# Antibody Fv substitutions against TPD1 protein homolog 1-like

Target, TPD1 protein homolog 1-like from Myrtoideae (possibly one domain of it): MAVFSHRRLVLHGSSSECTNRDISISQSRDSSSSGIPQFIVQIVNTCAAPRCSPSGIHLHCGWFASARVVNPRRFKRLSYDDCLVNGGEALNPSQIVRFTYSNSFMYPLVFKYAKFC

Starting Fv, with heavy chain (HC) and light chain (LC) each numbered sequentially: VH: DVQLQESGPSLVKPSQTLSLTCSVTGDSVSSNDWSWIRKFPGNRLEYMGYVSSSGSATYNPSLKSRISITRDTSKNQYYLDLNSVTTEDTATYYCANLALSYWGQGTLVTVSA VL: DIVLTQSPATLSVTPGNSVSLSCRASQSVSIWFHWYQQKSHESPRLLIKYATTRASGIPSRFRGRGRGTRFRLSINSVETEDFGMYFCQQLFLLPWTFGGGTKLEIK

In silico complex, binder last:
Amino acid sequence: MAVFSHRRLVLHGSSSECTNRDISISQSRDSSSSGIPQFIVQIVNTCAAPRCSPSGIHLHCGWFASARVVNPRRFKRLSYDDCLVNGGEALNPSQIVRFTYSNSFMYPLVFKYAKFC
Amino acid sequence: DVQLQESGPSLVKPSQTLSLTCSVTGDSVSSNDWSWIRKFPGNRLEYMGYVSSSGSATYNPSLKSRISITRDTSKNQYYLDLNSVTTEDTATYYCANLALSYWGQGTLVTVSA
Amino acid sequence: DIVLTQSPATLSVTPGNSVSLSCRASQSVSIWFHWYQQKSHESPRLLIKYATTRASGIPSRFRGRGRGTRFRLSINSVETEDFGMYFCQQLFLLPWTFGGGTKLEIK
């Protein structure tokens, strides 16, 4: 049986580790709204590793602002281009962070950093 | 583990209000978002809505005039009220978490005179 | 509403063979897509979350793939306990919607 390639021990371990690729963000316009546009945001952890839920999740968010209050335990701008998800608490795979904001345009919300295990 | 159990009447007359309770164990009602789903005869599933950890609710627009989802954190329960039912509301009703990864066993409610 | 169309409606298979179930969304749902199994007199069981990730406790013979509008669930070497209904679901845009189901039955 030929083996071999050089294989690092971690060849099969990708399913046991969470990375920034496991933080998925969905954003869509709420078509039922009138007046100031409303946008629906959903953020999930898609990682398969059961003991490793990312925490301290921050997004790039520019000058994020909402005409209607967004629950700060779900999403809060700390400073320019720095928004905190889930109050910094771990986001486990069974959860969805979901909120709606109102502004004349959709903010690009992109992963910035988090604490992984 | 989180466990969910539906309870309530199995028979409701047309024009009455269908009222169901979901009892939650293994998690606090106030710490998550909780859903109601129903399955009609013929295997059609419908997402009805959810109540958030803050107590606000979001409903399927097709039901918005008739539906209310509320909770009682002291009893660790949340509730479905569906007003003015017809035979078209006959279905198996399920409670579940928002992500639909934990489901109750379901309860069949028949709407019949 | 986002319409999910499942095909085929019924799929007959001999245990040990492999099958593939399809679900098509009327608009893109990205990865915001789940598969469920439901056997008679049971509640739905989450199989695949976010298009490709198996839920806890789900055997590796179940595999999800797809992104956007076209999704498939594969079951390699079907076992007798796999027979029942399979539903797809989108969770991209409220109201969340389900497909009409595929019945997997013994040939």

All structures and binding outcomes here are computed predictions, not measurements.

1. With HC Y50Q/LC Y50H applied, predicted binding falls far below that of the starting design. HC Y50, in CDR-H2, only grazes target R98, whereas LC Y50, in CDR-L2, packs against target V44 and T46. The mutant cannot be placed reliably on the target. The LC tyrosine has more contact to lose, but this pair alone cannot assign the blame.

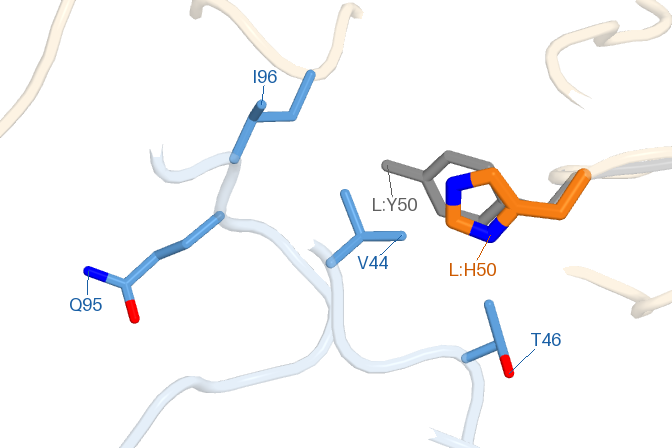
LC Y50H laid onto the earlier pose near target V44, T46, Q95 and I96, with the old side chain gray, the new one orange and target residues blue. In every panel, a dashed line is a polar contact in that particular model; a bond that most other predictions lack is treated as absent in the text.

2. The bottom line on LC Y50H alone is much poorer predicted binding. Again no convincing complex forms, so this substitution is enough to do the damage. Histidine is smaller and more polar than tyrosine, and probably covers the methyl groups of target V44 and T46 less well.

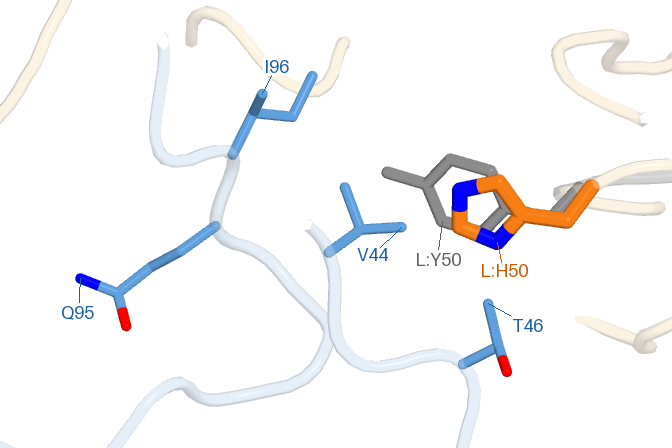
LC Y50H laid onto the earlier pose beside target V44, T46, Q95 and I96.

3. As a result of HC Y50R/Y102F, computed affinity drops sharply. Both tyrosines are peripheral, with Y50 brushing target R98 and Y102, in CDR-H3, brushing target S94. The mutant has no dependable pose. An arginine beside target R98 could be repelled, although the lost hydroxyl at HC 102 may also matter.

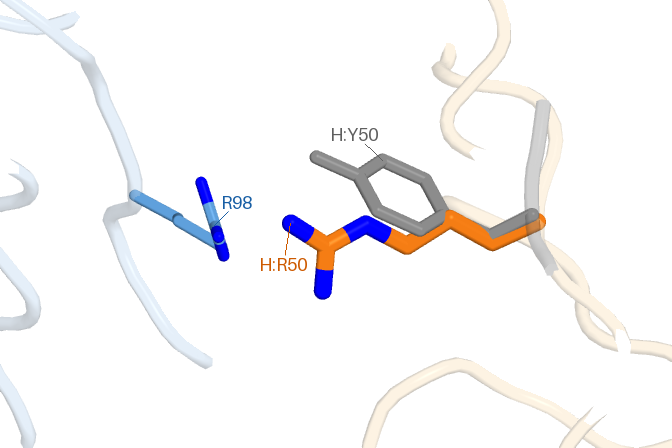
HC Y50R laid onto the earlier pose beside target R98.

4. LC W32H, compared with the starting design, is predicted to reduce affinity greatly. This CDR-L1 tryptophan lies across target S26, Q42, I43 and V44, and with histidine the binding mode becomes uncertain. A small, polar ring seems a poor cover for this strand surface.

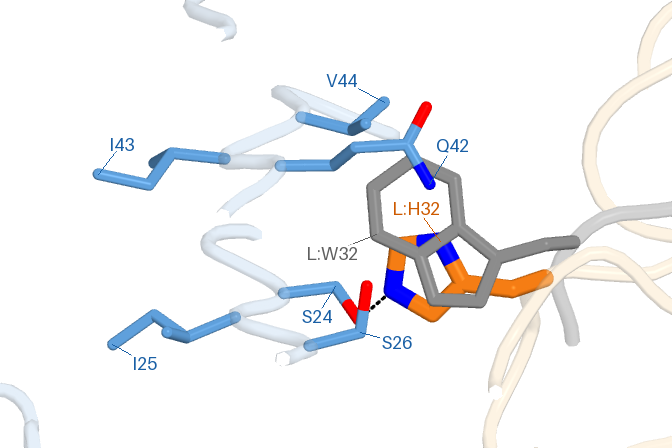
LC W32H with target S24, I25, S26, Q42, I43 and V44.

5. With HC D33H/LC L91F applied, modelled binding is far weaker and no clear pose emerges. HC D33, in CDR-H1, forms a salt bridge with target R74, which histidine cannot replace. LC L91, in CDR-L3, makes a backbone hydrogen bond to target Q42, which a bulkier side chain might displace. Either could be responsible.

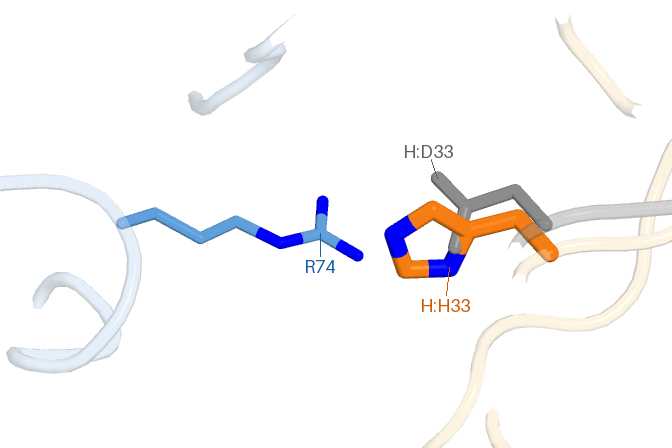
HC D33H laid onto the earlier pose beside target R74.

6. For LC W32F/L93Q, the bottom line is improved predicted binding, and this becomes the best design so far. The pose shifts: F32 keeps target S26 and V44, but trades Q42 and I43 for S24 and I25. LC I31 gains packing on target S24, while LC F92 leaves target S28. In CDR-L3, L93 skimmed target S28, R29 and I40, and Q93 skims only S28. Phenylalanine may suit the strands by being compact yet nonpolar, though its effect cannot be separated from the glutamine's.

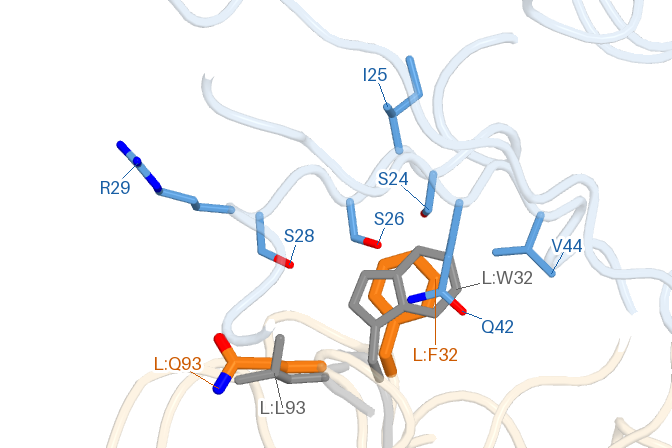
LC W32F/L93Q with target S24, I25, S26, S28, R29, Q42 and V44.

7. As a result of LC Y50N/F92R/Q93H, predicted affinity decreases steeply. Y50 was packing on target V44 and F92 on target S26, with Q93 hardly engaged. The mutant finds no reliable placement. Replacing both aromatic rings with polar or charged groups plausibly removes too much packing, in keeping with the histidine result at LC 50.

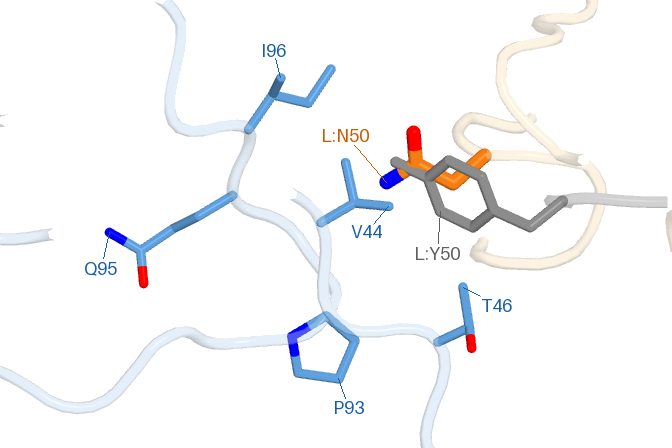
LC Y50N with target V44, T46, P93, Q95 and I96.

8. HC Y50V with LC K49R/F92W, compared with the best design so far, is predicted to enhance affinity, and all three are carried forward. LC W92 keeps the packing on target S26 and adds a backbone hydrogen bond to it. LC R49, a framework residue, reaches target S94, where lysine had no steady contact. HC V50, like the tyrosine, only grazes target R98.

   Elsewhere, HC D33 regains its salt bridge to target R74, HC T58 hydrogen bonds to target R98, and HC K64 to the backbone of target S32. LC I31 loses target S24. The gains span both chains, and this mutant cannot apportion the credit.

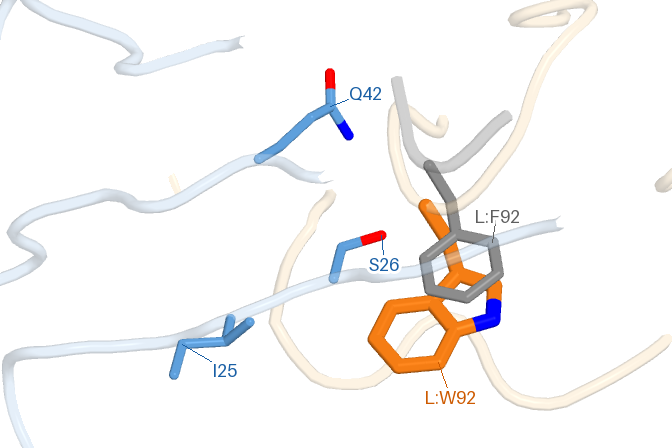
LC F92W with target I25, S26 and Q42.

9. With HC D33N/L98Y and LC F32W applied, binding is expected to be greatly reduced, and the pose is no longer well defined. Asparagine removes the charge that paired with target R74 and R98. Tyrosine adds bulk where L98, in CDR-H3, packed on target I96 and R98. Tryptophan, though accommodated in the starting design, may not fit where F32 now meets target S24, I25, S26 and V44. Any of these could contribute.

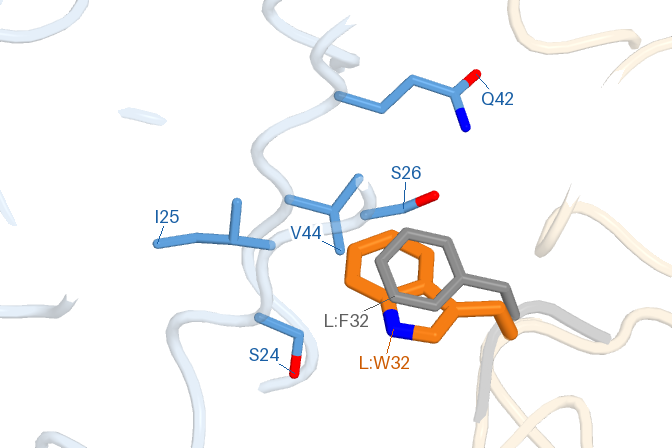
LC F32W laid onto the earlier pose with target S24, I25, S26, Q42 and V44.

10. The bottom line on HC S53A with LC I31V/F32R is far poorer computed binding, without a credible pose. Alanine removes the CDR-H2 hydroxyl that hydrogen bonds to target R74, and valine shortens the CDR-L1 side chain now resting on target T46. Arginine puts a charge where F32 covered uncharged strand residues. That is a likely culprit given the histidine result there, but it is not isolated.

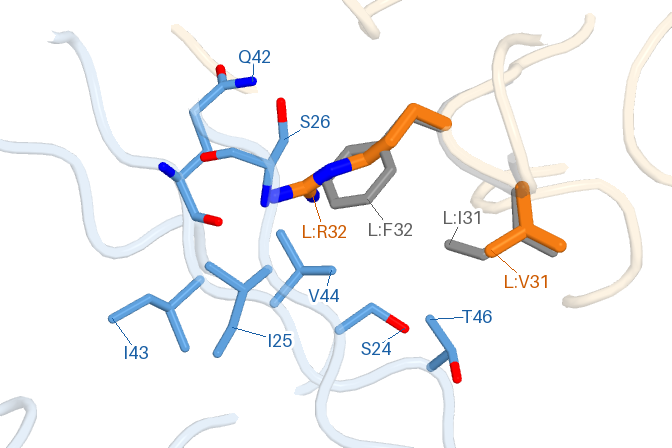
LC F32R/I31V laid onto the earlier pose with target S24, I25, S26, Q42, I43, V44 and T46.

11. As a result of HC L98R and LC Y50H/L94V, modelled affinity falls a long way, and the complex is again unresolved. HC L98 packed on target I96 and R98, LC Y50 on target V44 and T46, and LC L94, in CDR-L3, on target I40. Since Y50H was damaging alone in the starting design, we learn little about the other two, although arginine facing target R98 looks unfavorable.

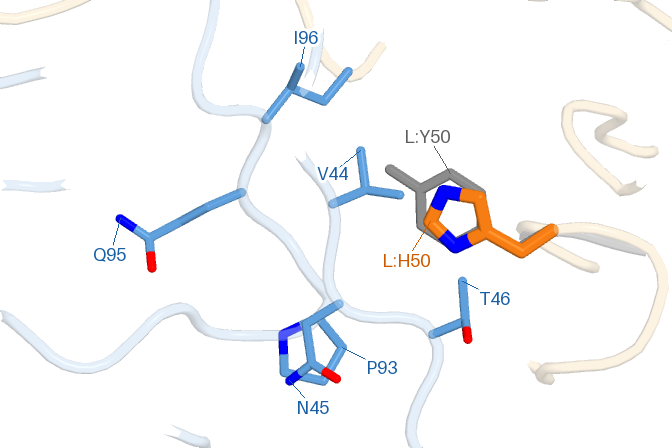
LC Y50H laid onto the earlier pose with target V44, N45, T46, P93, Q95 and I96.

12. LC I31Y, compared with the best design so far, is predicted to reduce affinity severely. Isoleucine packs on target T46, and with tyrosine no trustworthy pose remains. The long, rigid ring may be too large for the space beside this loop.

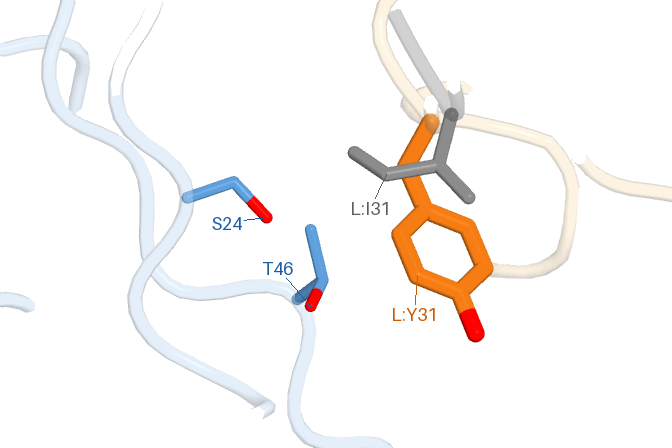
LC I31Y with target S24 and T46.

13. With LC Q93M applied, predicted binding is about the same, and glutamine stays. Methionine packs on target S28, which glutamine only skims, but the added contact brings no clear benefit. This position at the rim appears to accept either polar or nonpolar chemistry.

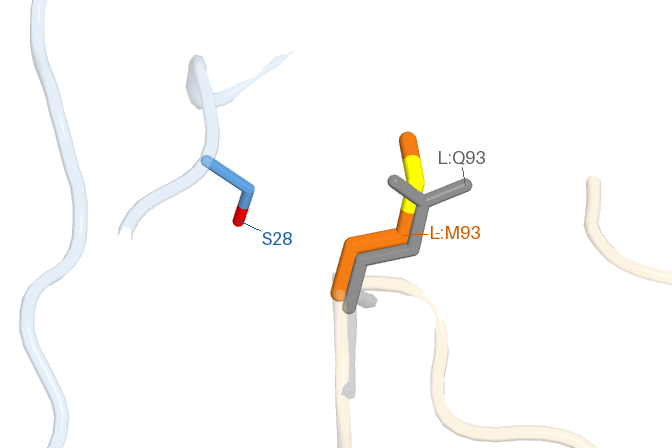
LC Q93M beside target S28.

14. For LC T53N, the bottom line is improved predicted binding, making it the best design so far. In CDR-L2, threonine hardly reaches target T46, whereas asparagine hydrogen bonds to its backbone and packs on target A48. The longer reach of the amide probably lets it satisfy an exposed backbone group in this loop. The gain comes despite HC D33 losing its salt bridge to target R98 and HC A99 its packing on target I96.

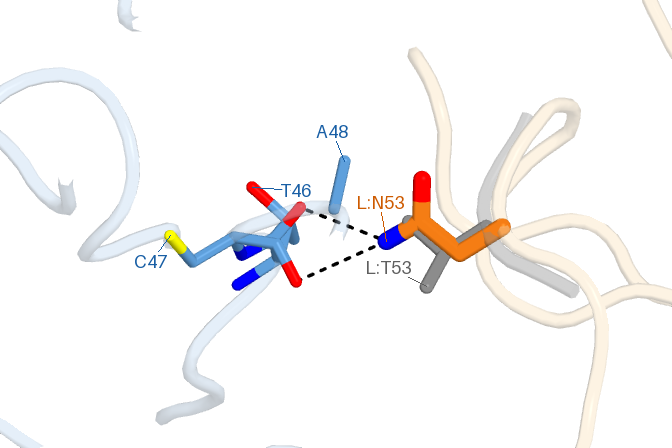
LC T53N with target T46, C47 and A48.

15. As a result of HC V50Y, computed affinity decreases, so valine stays. Valine grazes target R98, and the restored tyrosine makes only glancing contact with target I40, R98 and T100. LC L94 gains a backbone hydrogen bond to target S28 and packing on target D30, and LC W96 packs on target I40, but LC W92 loses its backbone hydrogen bond to target S26. The larger ring may nudge CDR-L3 into a less favorable position, despite the new contacts.

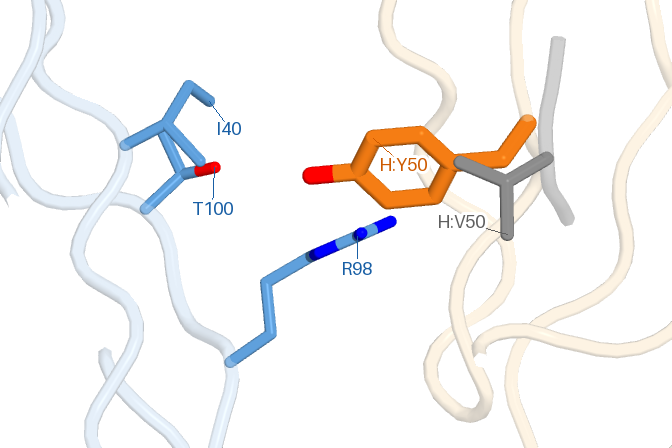
HC V50Y with target I40, R98 and T100.

16. HC V50Y/T58V with LC W92F, compared with the best design so far, is predicted to reduce affinity greatly, and is not kept. HC V50 and T58 both lightly touched target R98, and T58 also I40, but neither replacement holds a steady contact. LC F92 still packs on target S26, without the backbone hydrogen bond. The drop exceeds that for V50Y alone, suggesting a further cost from T58V, W92F or both.

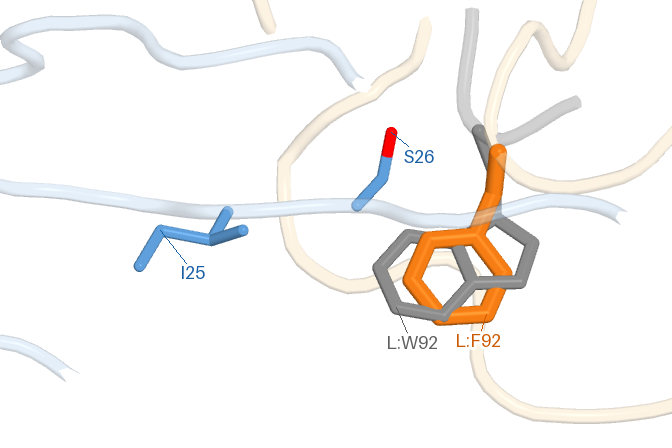
LC W92F with target I25 and S26.

The best design overall is mutant 14, carrying HC Y50V and LC W32F/K49R/T53N/F92W/L93Q. It has a confidently modelled interface and is predicted to bind far better than the starting Fv.

Final sequence: VH: DVQLQESGPSLVKPSQTLSLTCSVTGDSVSSNDWSWIRKFPGNRLEYMGVVSSSGSATYNPSLKSRISITRDTSKNQYYLDLNSVTTEDTATYYCANLALSYWGQGTLVTVSA VL: DIVLTQSPATLSVTPGNSVSLSCRASQSVSIFFHWYQQKSHESPRLLIRYATNRASGIPSRFRGRGRGTRFRLSINSVETEDFGMYFCQQLWQLPWTFGGGTKLEIK

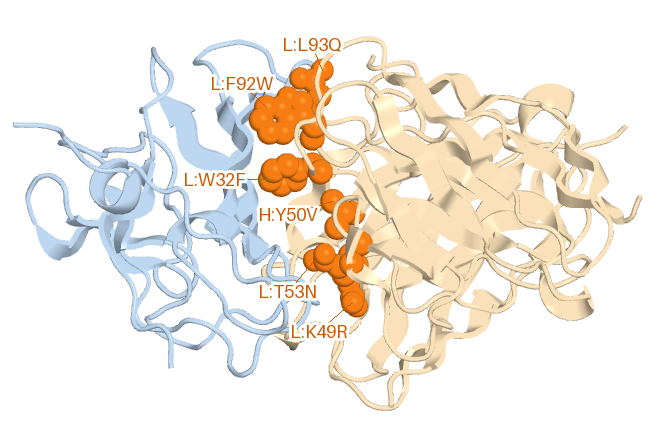
The final complex, with the target pale blue, the binder pale orange and side chains that differ from the start as orange spheres.

The predictions favor nonpolar rings over the target's uncharged strands: LC F32 on target S24, I25, S26 and V44, LC Y50 on V44 and T46, and LC W92 on S26. At the target's T46 to A48 loop, they favor aliphatic LC I31 and the amide of LC N53. Target Q42 is held by hydrogen bonds from the LC L91 backbone and LC W96, while LC L94 covers target I40 and LC R49 meets target S94.

On the HC side, the favored design offers target R74 the carboxylate of D33 and the hydroxyl of S53, packs L98 on target I96 and R98, and reaches target S32 with K64. These residues were changed only in combinations or not at all, so their individual importance is less certain. HC 50 does better as valine than as tyrosine, and LC 93 accepts glutamine or methionine.

The predictions argue most clearly against histidine at LC 32 or LC 50 and tyrosine at LC 31. More tentatively, they disfavor removing the charge opposite target R74, or placing arginine on the strand patch or next to target R98.